User: The target is an RNA-binding protein from Actinomycetota, possibly a single domain of it.

Target sequence: MTRRRAPRPAAEAFRVARDRVAPKTGLAAVQAAWSEALGERLAAVAKPVSERAGTLTVECVDGVWAQELDLMQEQLLGRLREELGERAPQALKFRVGRGA

Starting nanobody, numbered sequentially along its chain: QVKLQESGGGLVQPGGSLRLSCASSVPISSFATMGWYRQAPGKQRELVAGITSRGGTKYADSVKGRFTISRDDAKNTVFLQMNSLTTEDTAVYYCNAKKLTRFEIYSYWGQGTQVTVSS

Folding the sequences together gives this model.
């Protein structure tokens, strides 16, 4: 059974947030919006890789970027919220990815 | 053009104090974050202390209780007060600022200032 989806960004989350618990995963929505919400420079050094209980794990190219993005977490969450509304994560967790 | 200029480094004895300053050529209210990083020879650069535009702060565990970051928006300057210094604090200290525009993130670095703690 398919569930209903909002067909466009943000603006209409306000009517219906009704029929659902937290989405099965916000990950796909966040991944799709990542560059648009945060820009290509950030997308080149950090990518969302998993989501659990409202916390999005973001993999960074190195520890300096992980520390820097963690410091600005509230601003990043604000941008995601603008783009995704209720589908945005509640928190971000940063870690260093494999390759360096 | 954004330019960051560090000052206040130097030679100090263990147990001493130094205060670093980072002056910005543009209003620091325009940055999402500013912070201090350090790099000792042979080591990776690491965050020492960071501060957000709303005044939230973050510290490396190794400096908590000894270092204090602060900002003065009227002077376009961020400070790092360093107390109870040890030889393990010896490093080049770099100022960083990040600006998050509607479209992109920008990162700016100062040239660094040397802090040397020795007898």
């Amino acid at each position: 059974m398919t569930r209903r989806r909002a067909p466009r960004p943000a603006a209409e989350a306000f009517r219906v947030a009704r029929d659902r618990v937290a989405p099965k995963t916000g990950l796909a929505a966040v991944q799709a919006a990542w560059s648009e919400a945060l820009g290509e420079r950030l997308a080149a050094v950090a990518k969302p890789v998993s989501e659990r209980a409202g916390t999005l794990t973001v993999e960074c190219v190195d520890g300096v970027w992980a520390q820097e993005l963690d410091l600005m977490q509230e601003q990043l969450l604000g941008r995601l919220r603008e783009e995704l509304g209720e589908r945005a994560p509640q928190a971000l967790k940063f870690r260093v990815g494999r390759g360096a | 053009q954004v330019k960051l200029q560090e000052s206040g480094g130097g030679l100090v004895q263990p147990g001493g104090s130094l205060r670093l300053s980072c002056a910005s050529s543009v209003p620091i209210s325009s940055f999402a974050t500013m912070g201090w990083y350090r790099q000792a020879p042979g080591k990776q650069r690491e965050l020492v202390a960071g501060i957000t535009s709303r005044g939230g702060t973050k510290y490396a565990d190794s400096v908590k209780g000894r270092f204090t970051i602060s900002r003065d928006d009227a002077k376009n300057t961020v400070f790092l007060q360093m107390n109870s210094l040890t030889t393990e604090d010896t490093a080049v200290y770099y100022c960083n600022a990040k600006k998050l525009t509607r479209f992109e993130i920008y990162s700016y670095w100062g040239q660094g200032t040397q802090v040397t703690v020795s007898s």

All structures and changes in binding here are computed predictions, unconfirmed by measurement.

The first step is F103L with Y106S, in the binder's CDR3. Phe103 grazes target Leu38 and Gly39, and Tyr106 rests on target Arg41. Is this a predicted gain or loss?

Expert: Seemingly a loss, and no reliable pose emerges. Removing two aromatic rings may weaken packing or unsettle the loop.

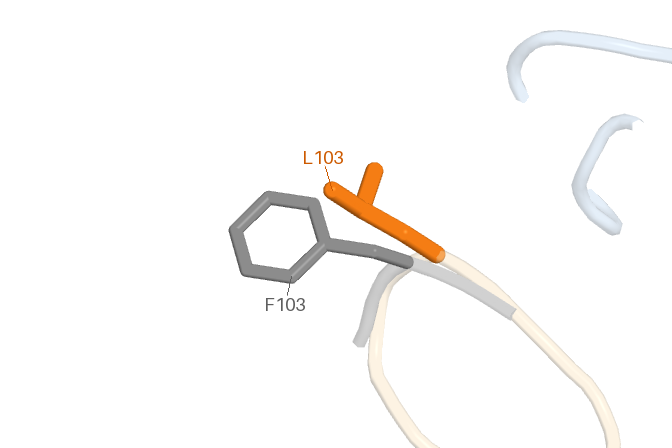
F103L, with no target residue near enough to draw; close-ups show old side chains gray, new ones orange and target residues blue. In every panel, a dashed line is a polar contact in that particular model; the discussion ignores those that don't recur across predictions.

User: In CDR1, Ala32 packs against target Gln75 and forms a backbone hydrogen bond with it. Is A32Q expected to keep, gain or lose binding?

Expert: Likely to keep it. Glutamine makes the same contacts, while binder Arg54 loses its salt bridge to target Glu74. The starting design stays.

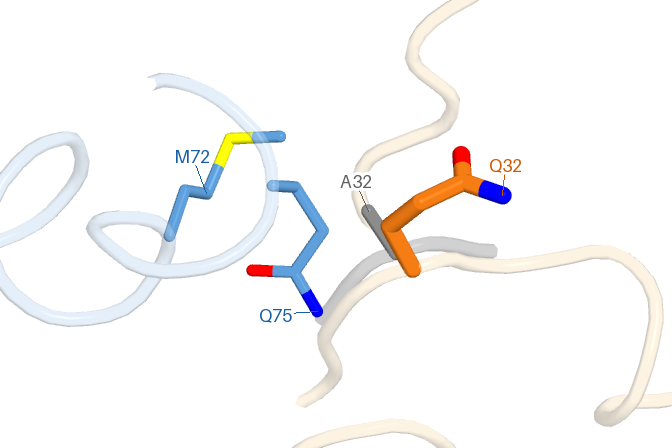
A32Q beside target Met72 and Gln75.

User: CDR3's Leu100 lies against target Met72, Gln75 and Arg79. Is weaker binding predicted for L100M?

Expert: No, comparable binding is expected, so it is not adopted. Methionine trades target Met72 for Leu76, apparently an even hydrophobic exchange.

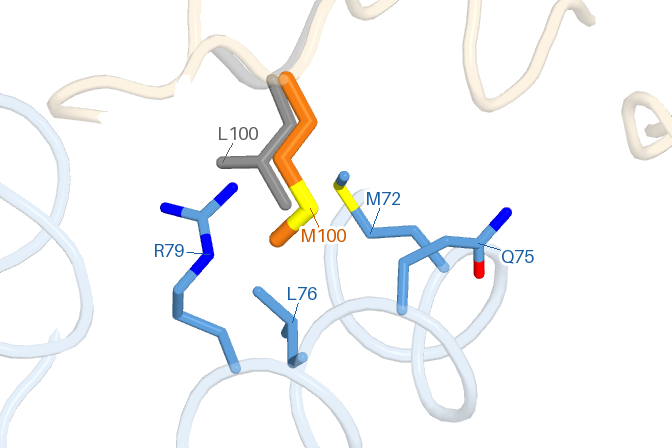
L100M with target Met72, Gln75, Leu76 and Arg79.

User: Ile51 and Thr52, in CDR2, only brush target Leu71. Is I51N with T52S a predicted gain or loss?

Expert: A large predicted gain, and both are carried forward. Asn51 stays peripheral, but Ser52 packs on target Leu71 and hydrogen-bonds to Gln75. Binder Ser53 and Arg54 also reach Gln75, and Ser107 bonds to target Glu68, though Arg54's salt bridge goes. Shedding two branched side chains may let CDR2 settle closer.

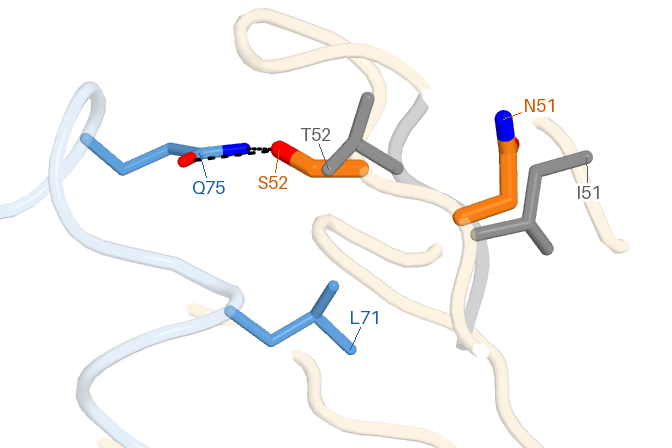
I51N and T52S near target Leu71 and Gln75.

User: Leu100 still meets target Met72, Gln75 and Arg79, and CDR3's Ser107 bonds to Glu68. What is expected of L100V with S107Q?

Expert: A large loss of binding is predicted, with no dependable pose. Valine may be too short, or glutamine too long.

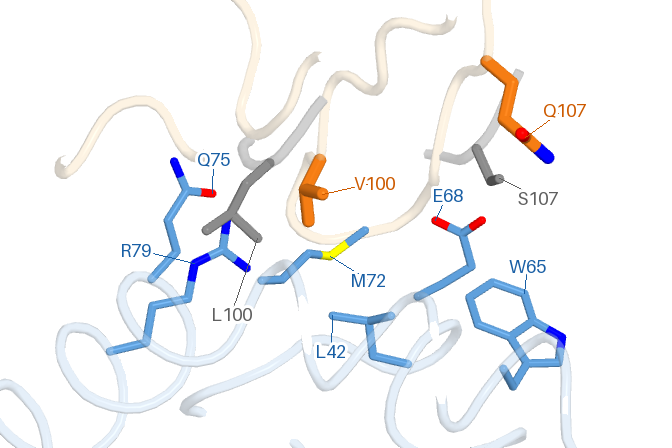
L100V and S107Q amid target Trp65, Glu68, Met72, Gln75 and Arg79.

User: Is L100M, replacing that same leucine, expected to weaken the best design so far?

Expert: No, better binding is predicted, and it is kept. Methionine now adds target Leu76 without giving up Met72. Binder Trp109 gains target Glu68, while Ile105 leaves Leu42. The longer side chain's value seems to depend on the altered CDR2.

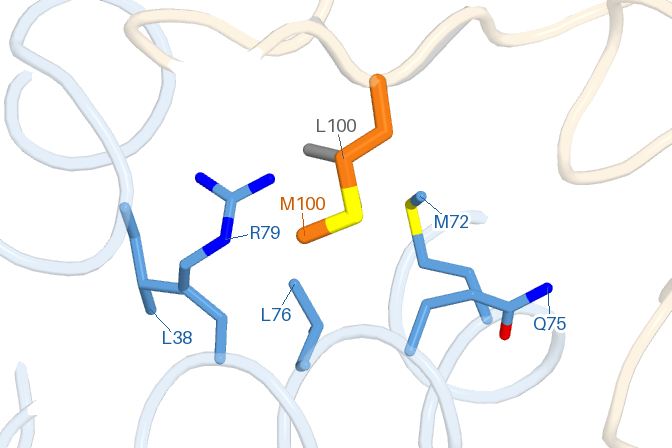
L100M among target Met72, Gln75, Leu76 and Arg79.

User: CDR2's Lys58 forms a salt bridge and hydrogen bond with target Asp70 and packs on Leu71. In CDR3, Thr101 has a backbone bond to target Arg79, and Ile105 touches Met72. Is a gain or a loss predicted for K58G, T101D and I105T?

Expert: Seemingly a large loss, with no trustworthy pose. Removing both a charge pair and hydrophobic packing could explain it, but the changes cannot be separated.

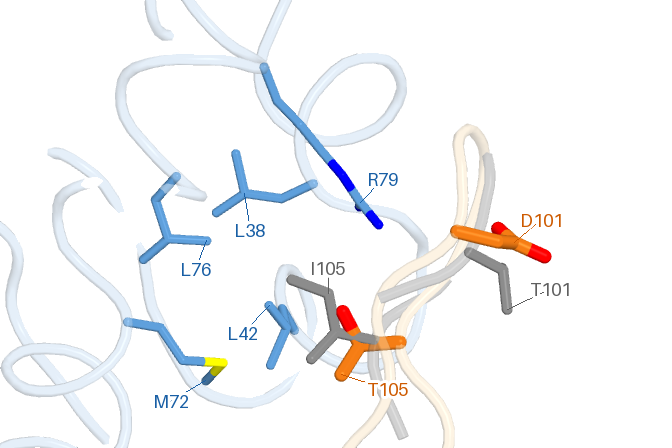
I105T and T101D near target Leu42, Met72 and Arg79.

User: In CDR3, Lys98 pairs with target Glu68 and packs on Met72, and Arg102 has a backbone bond to Arg79. Glu104 lies on target Gly39 and Arg41, bonding to the backbone of Glu40 and Arg41. What is expected of K98F, R102W and E104D?

Expert: They are predicted to lose binding. Phe98 gives up the salt bridge but adds target Trp65, and Trp102 keeps the backbone bond. Asp104 holds only Arg41, perhaps being too short. Binder Thr33 and Tyr37 gain bonds to target Glu68, but packing is lost elsewhere.

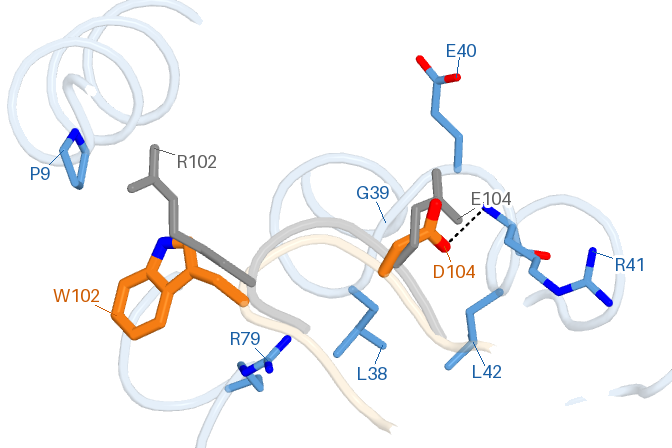
E104D and R102W near target Gly39, Glu40, Arg41 and Arg79, with the old binder overlaid on the new pose.

User: Ala32 contacts target Gln75, Arg54 lies on Glu74 and Gln75, and Arg102 bonds to Arg79. Is the variant with A32Q, R54L and R102D predicted to bind less well?

Expert: No, better binding is expected, and all three are kept. Gln32 adds target Met72, Leu54 retains the packing, and Asp102 retains the backbone bond. Removing positive charge near target Arg79 may help, though no change is isolated.

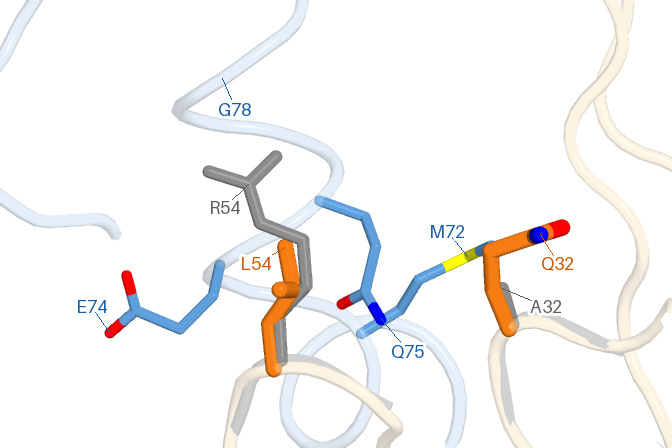
A32Q and R54L beside target Met72, Glu74 and Gln75.

User: Leu54 now covers target Glu74 and Gln75. Is L54S a predicted gain or loss?

Expert: Seemingly a loss. Serine hydrogen-bonds to Gln75 but gives up the packing, which is probably worth more.

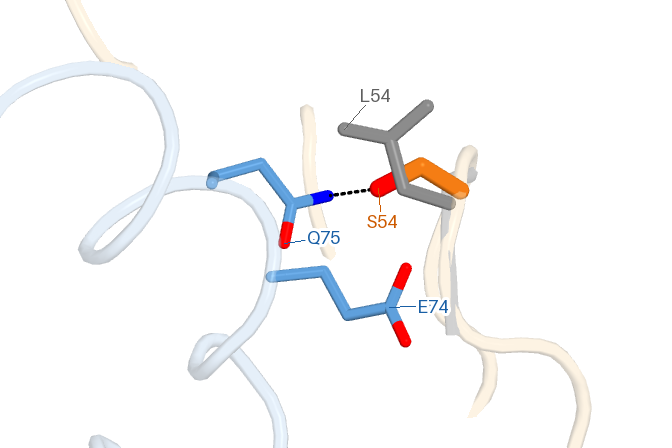
L54S beside target Glu74 and Gln75.

User: Asn51 skims target Leu71, while Ser52 packs there and bonds to Gln75. What is expected of N51S with S52H?

Expert: The pair is predicted to lose much binding, and no pose is reliable. Histidine may be too bulky this close to the helix, although N51S could contribute.

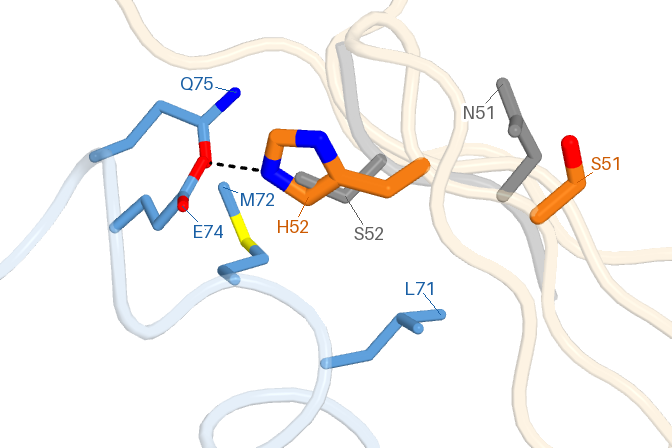
N51S and S52H near target Leu71 and Gln75.

User: Lys98 packs on target Glu68 and Met72, with a salt bridge to the former. Is K98M predicted to weaken binding?

Expert: No, better binding is expected, and it is carried forward. Methionine keeps both packing contacts, binder Asn96 gains a hydrogen bond to Glu68, and Ser107 meets target Trp65. A flexible, uncharged side chain may be easier to bury here than lysine.

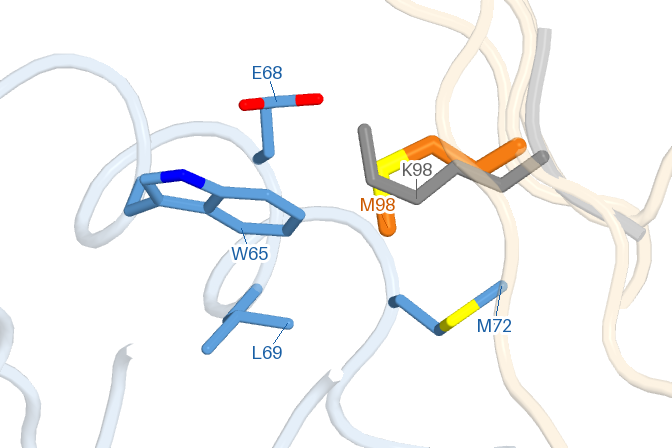
K98M among target Trp65, Glu68, Leu69 and Met72.

User: Ser107 touches target Trp65 and bonds to Glu68. Is a gain or a loss predicted for S107Y?

Expert: Seemingly a loss. Tyrosine keeps Trp65 but not the hydrogen bond. Binder Tyr37 gains a bond to Glu68's backbone, but Trp109 leaves that residue, and Glu104 nears the like-charged target Glu40. The ring probably displaces its neighbors.

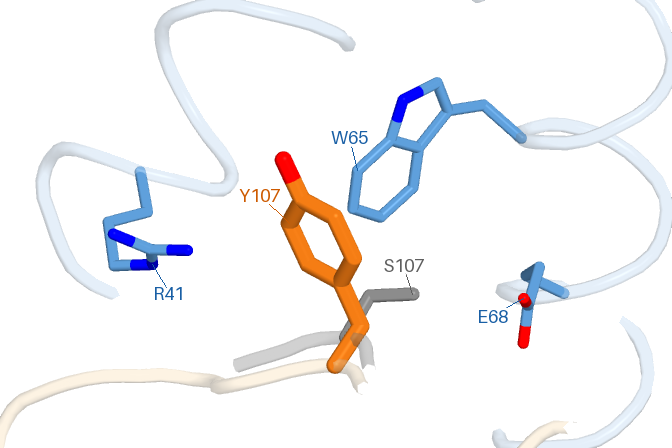
S107Y with target Arg41, Trp65 and Glu68.

User: Gln32 contacts target Met72 and Gln75, Leu54 covers Glu74 and Gln75, and Met98 meets Glu68 and Met72. What is expected of Q32A, L54S and M98K?

Expert: A large predicted loss of binding. Ala32 drops Met72, and Ser54 hardly reaches the target. Lys98 restores the salt bridge, but binder Asn96 loses its bond and Ser107 leaves target Trp65. This fits the earlier single changes at 54 and 98.

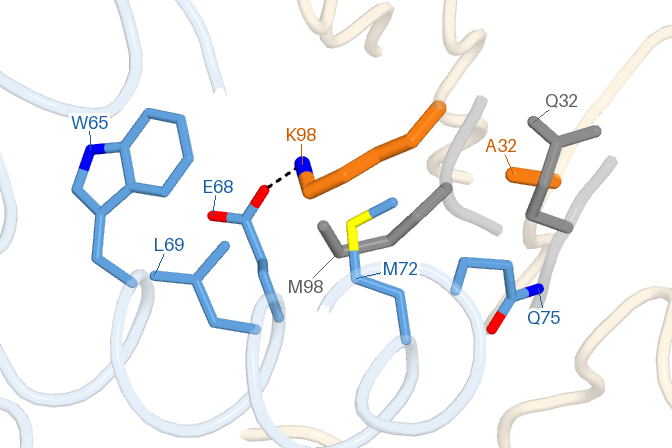
M98K and Q32A near target Glu68, Met72 and Gln75.

User: Met100 spans target Met72, Gln75, Leu76 and Arg79. Is the M100R variant expected to bind less well?

Expert: Yes, much weaker binding is predicted. The pose changes, with arginine on target Val64 and Trp65 and paired with Glu68. A positive charge probably suits neither the original hydrophobic patch nor nearby Arg79.

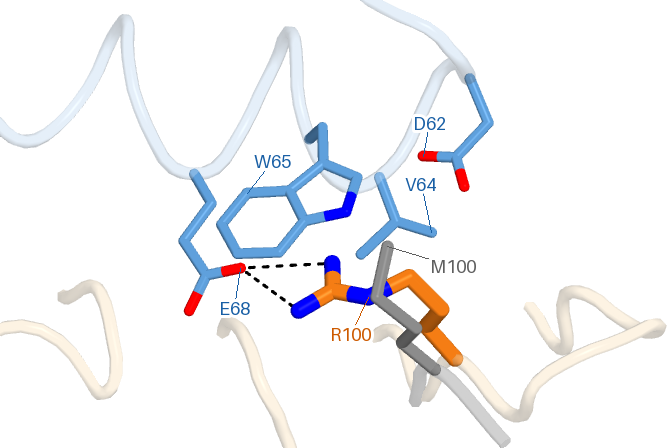
M100R with target Val64, Trp65 and Glu68, with the old binder overlaid on the new pose.

User: Glu104 packs on target Gly39 and Arg41 and bonds to the backbone of Glu40 and Arg41. Is E104R a predicted gain or loss?

Expert: Seemingly a loss. Those contacts vanish, arginine sits near the positive Arg41, and binder residues 100, 106 and 107 lose packing. Glutamate probably anchors the loop by accepting hydrogen bonds, which arginine's side chain cannot do.

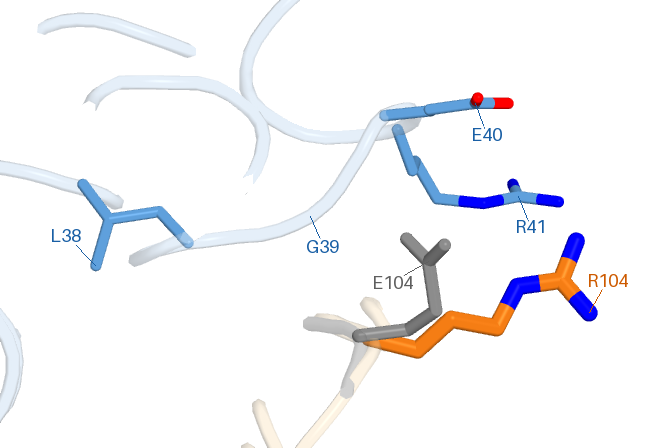
E104R beside target Gly39, Glu40 and Arg41.

User: Ser52 and Ser53 bond to target Gln75, and CDR3's Asn96 to Glu68. What is expected of S52D, S53K and N96H?

Expert: They are predicted to lose much binding. Asp52 packs on target Leu71, Lys53 grazes Gln75, and His96 merely rests on Glu68. All three hydrogen bonds go, as does binder Ser107's, and new ones from Thr33 and Tyr37 to Glu68 apparently cannot compensate.

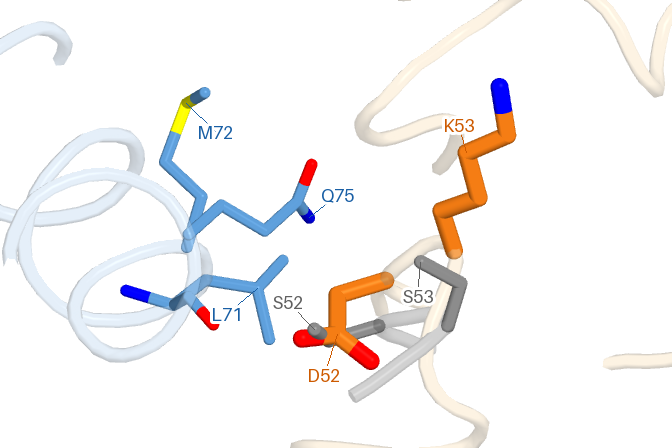
S52D and S53K near target Leu71, Met72 and Gln75.

User: CDR1's Met34 brushes target Leu71, and Glu104 holds Gly39, Glu40 and Arg41. Is the variant with M34L and E104P predicted to bind less well?

Expert: Yes, weaker binding is expected. Leu34 stays marginal, Pro104 makes no lasting contact, and binder Asp102 loses its bond to target Arg79. Losing glutamate's anchor is the likelier cause, though it is not isolated.

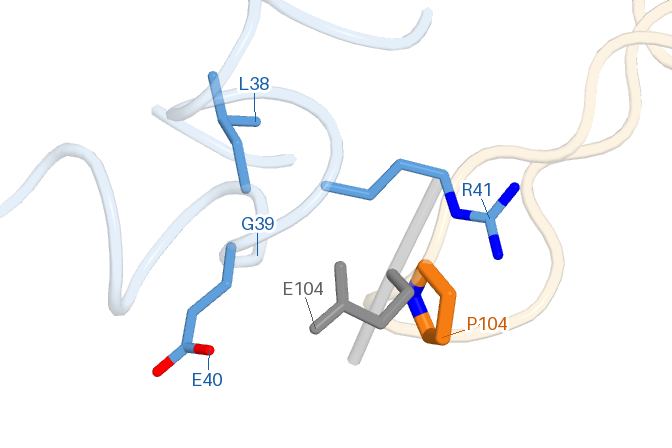
E104P beside target Gly39, Glu40 and Arg41.

User: Which design is best overall?

Expert: The one combining A32Q, I51N, T52S, R54L, K98M, L100M and R102D. It has a confidently modelled interface and is predicted to bind far better than the start.

Final sequence: QVKLQESGGGLVQPGGSLRLSCASSVPISSFQTMGWYRQAPGKQRELVAGNSSLGGTKYADSVKGRFTISRDDAKNTVFLQMNSLTTEDTAVYYCNAMKMTDFEIYSYWGQGTQVTVSS

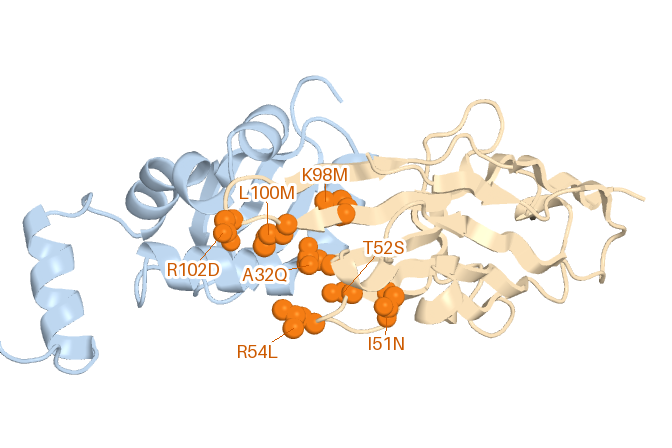
The final complex, with the target pale blue, the binder pale orange and changed side chains as orange spheres.

User: What does this target want from a binder?

Expert: The predictions favor flexible hydrophobic side chains against the helical surface around target Met72 and Leu76: methionine at binder positions 98 and 100, alongside Ile105. They favor leucine over serine at 54, covering target Glu74 and Gln75.

Around that core, they favor small polar residues, with binder Ser52 and Ser53 bonding to target Gln75, and Asn96 and Ser107 to Glu68. Binder Glu104 holds the target backbone at Glu40 and Arg41. Binder Lys58 pairs with target Asp70, and positions 101 and 102 make backbone bonds to Arg79, though none of these three is tested alone.

They disfavor positive charge at 98, 100 and 104, bulk at 107 and probably at 52, and trading good packing for a lone hydrogen bond.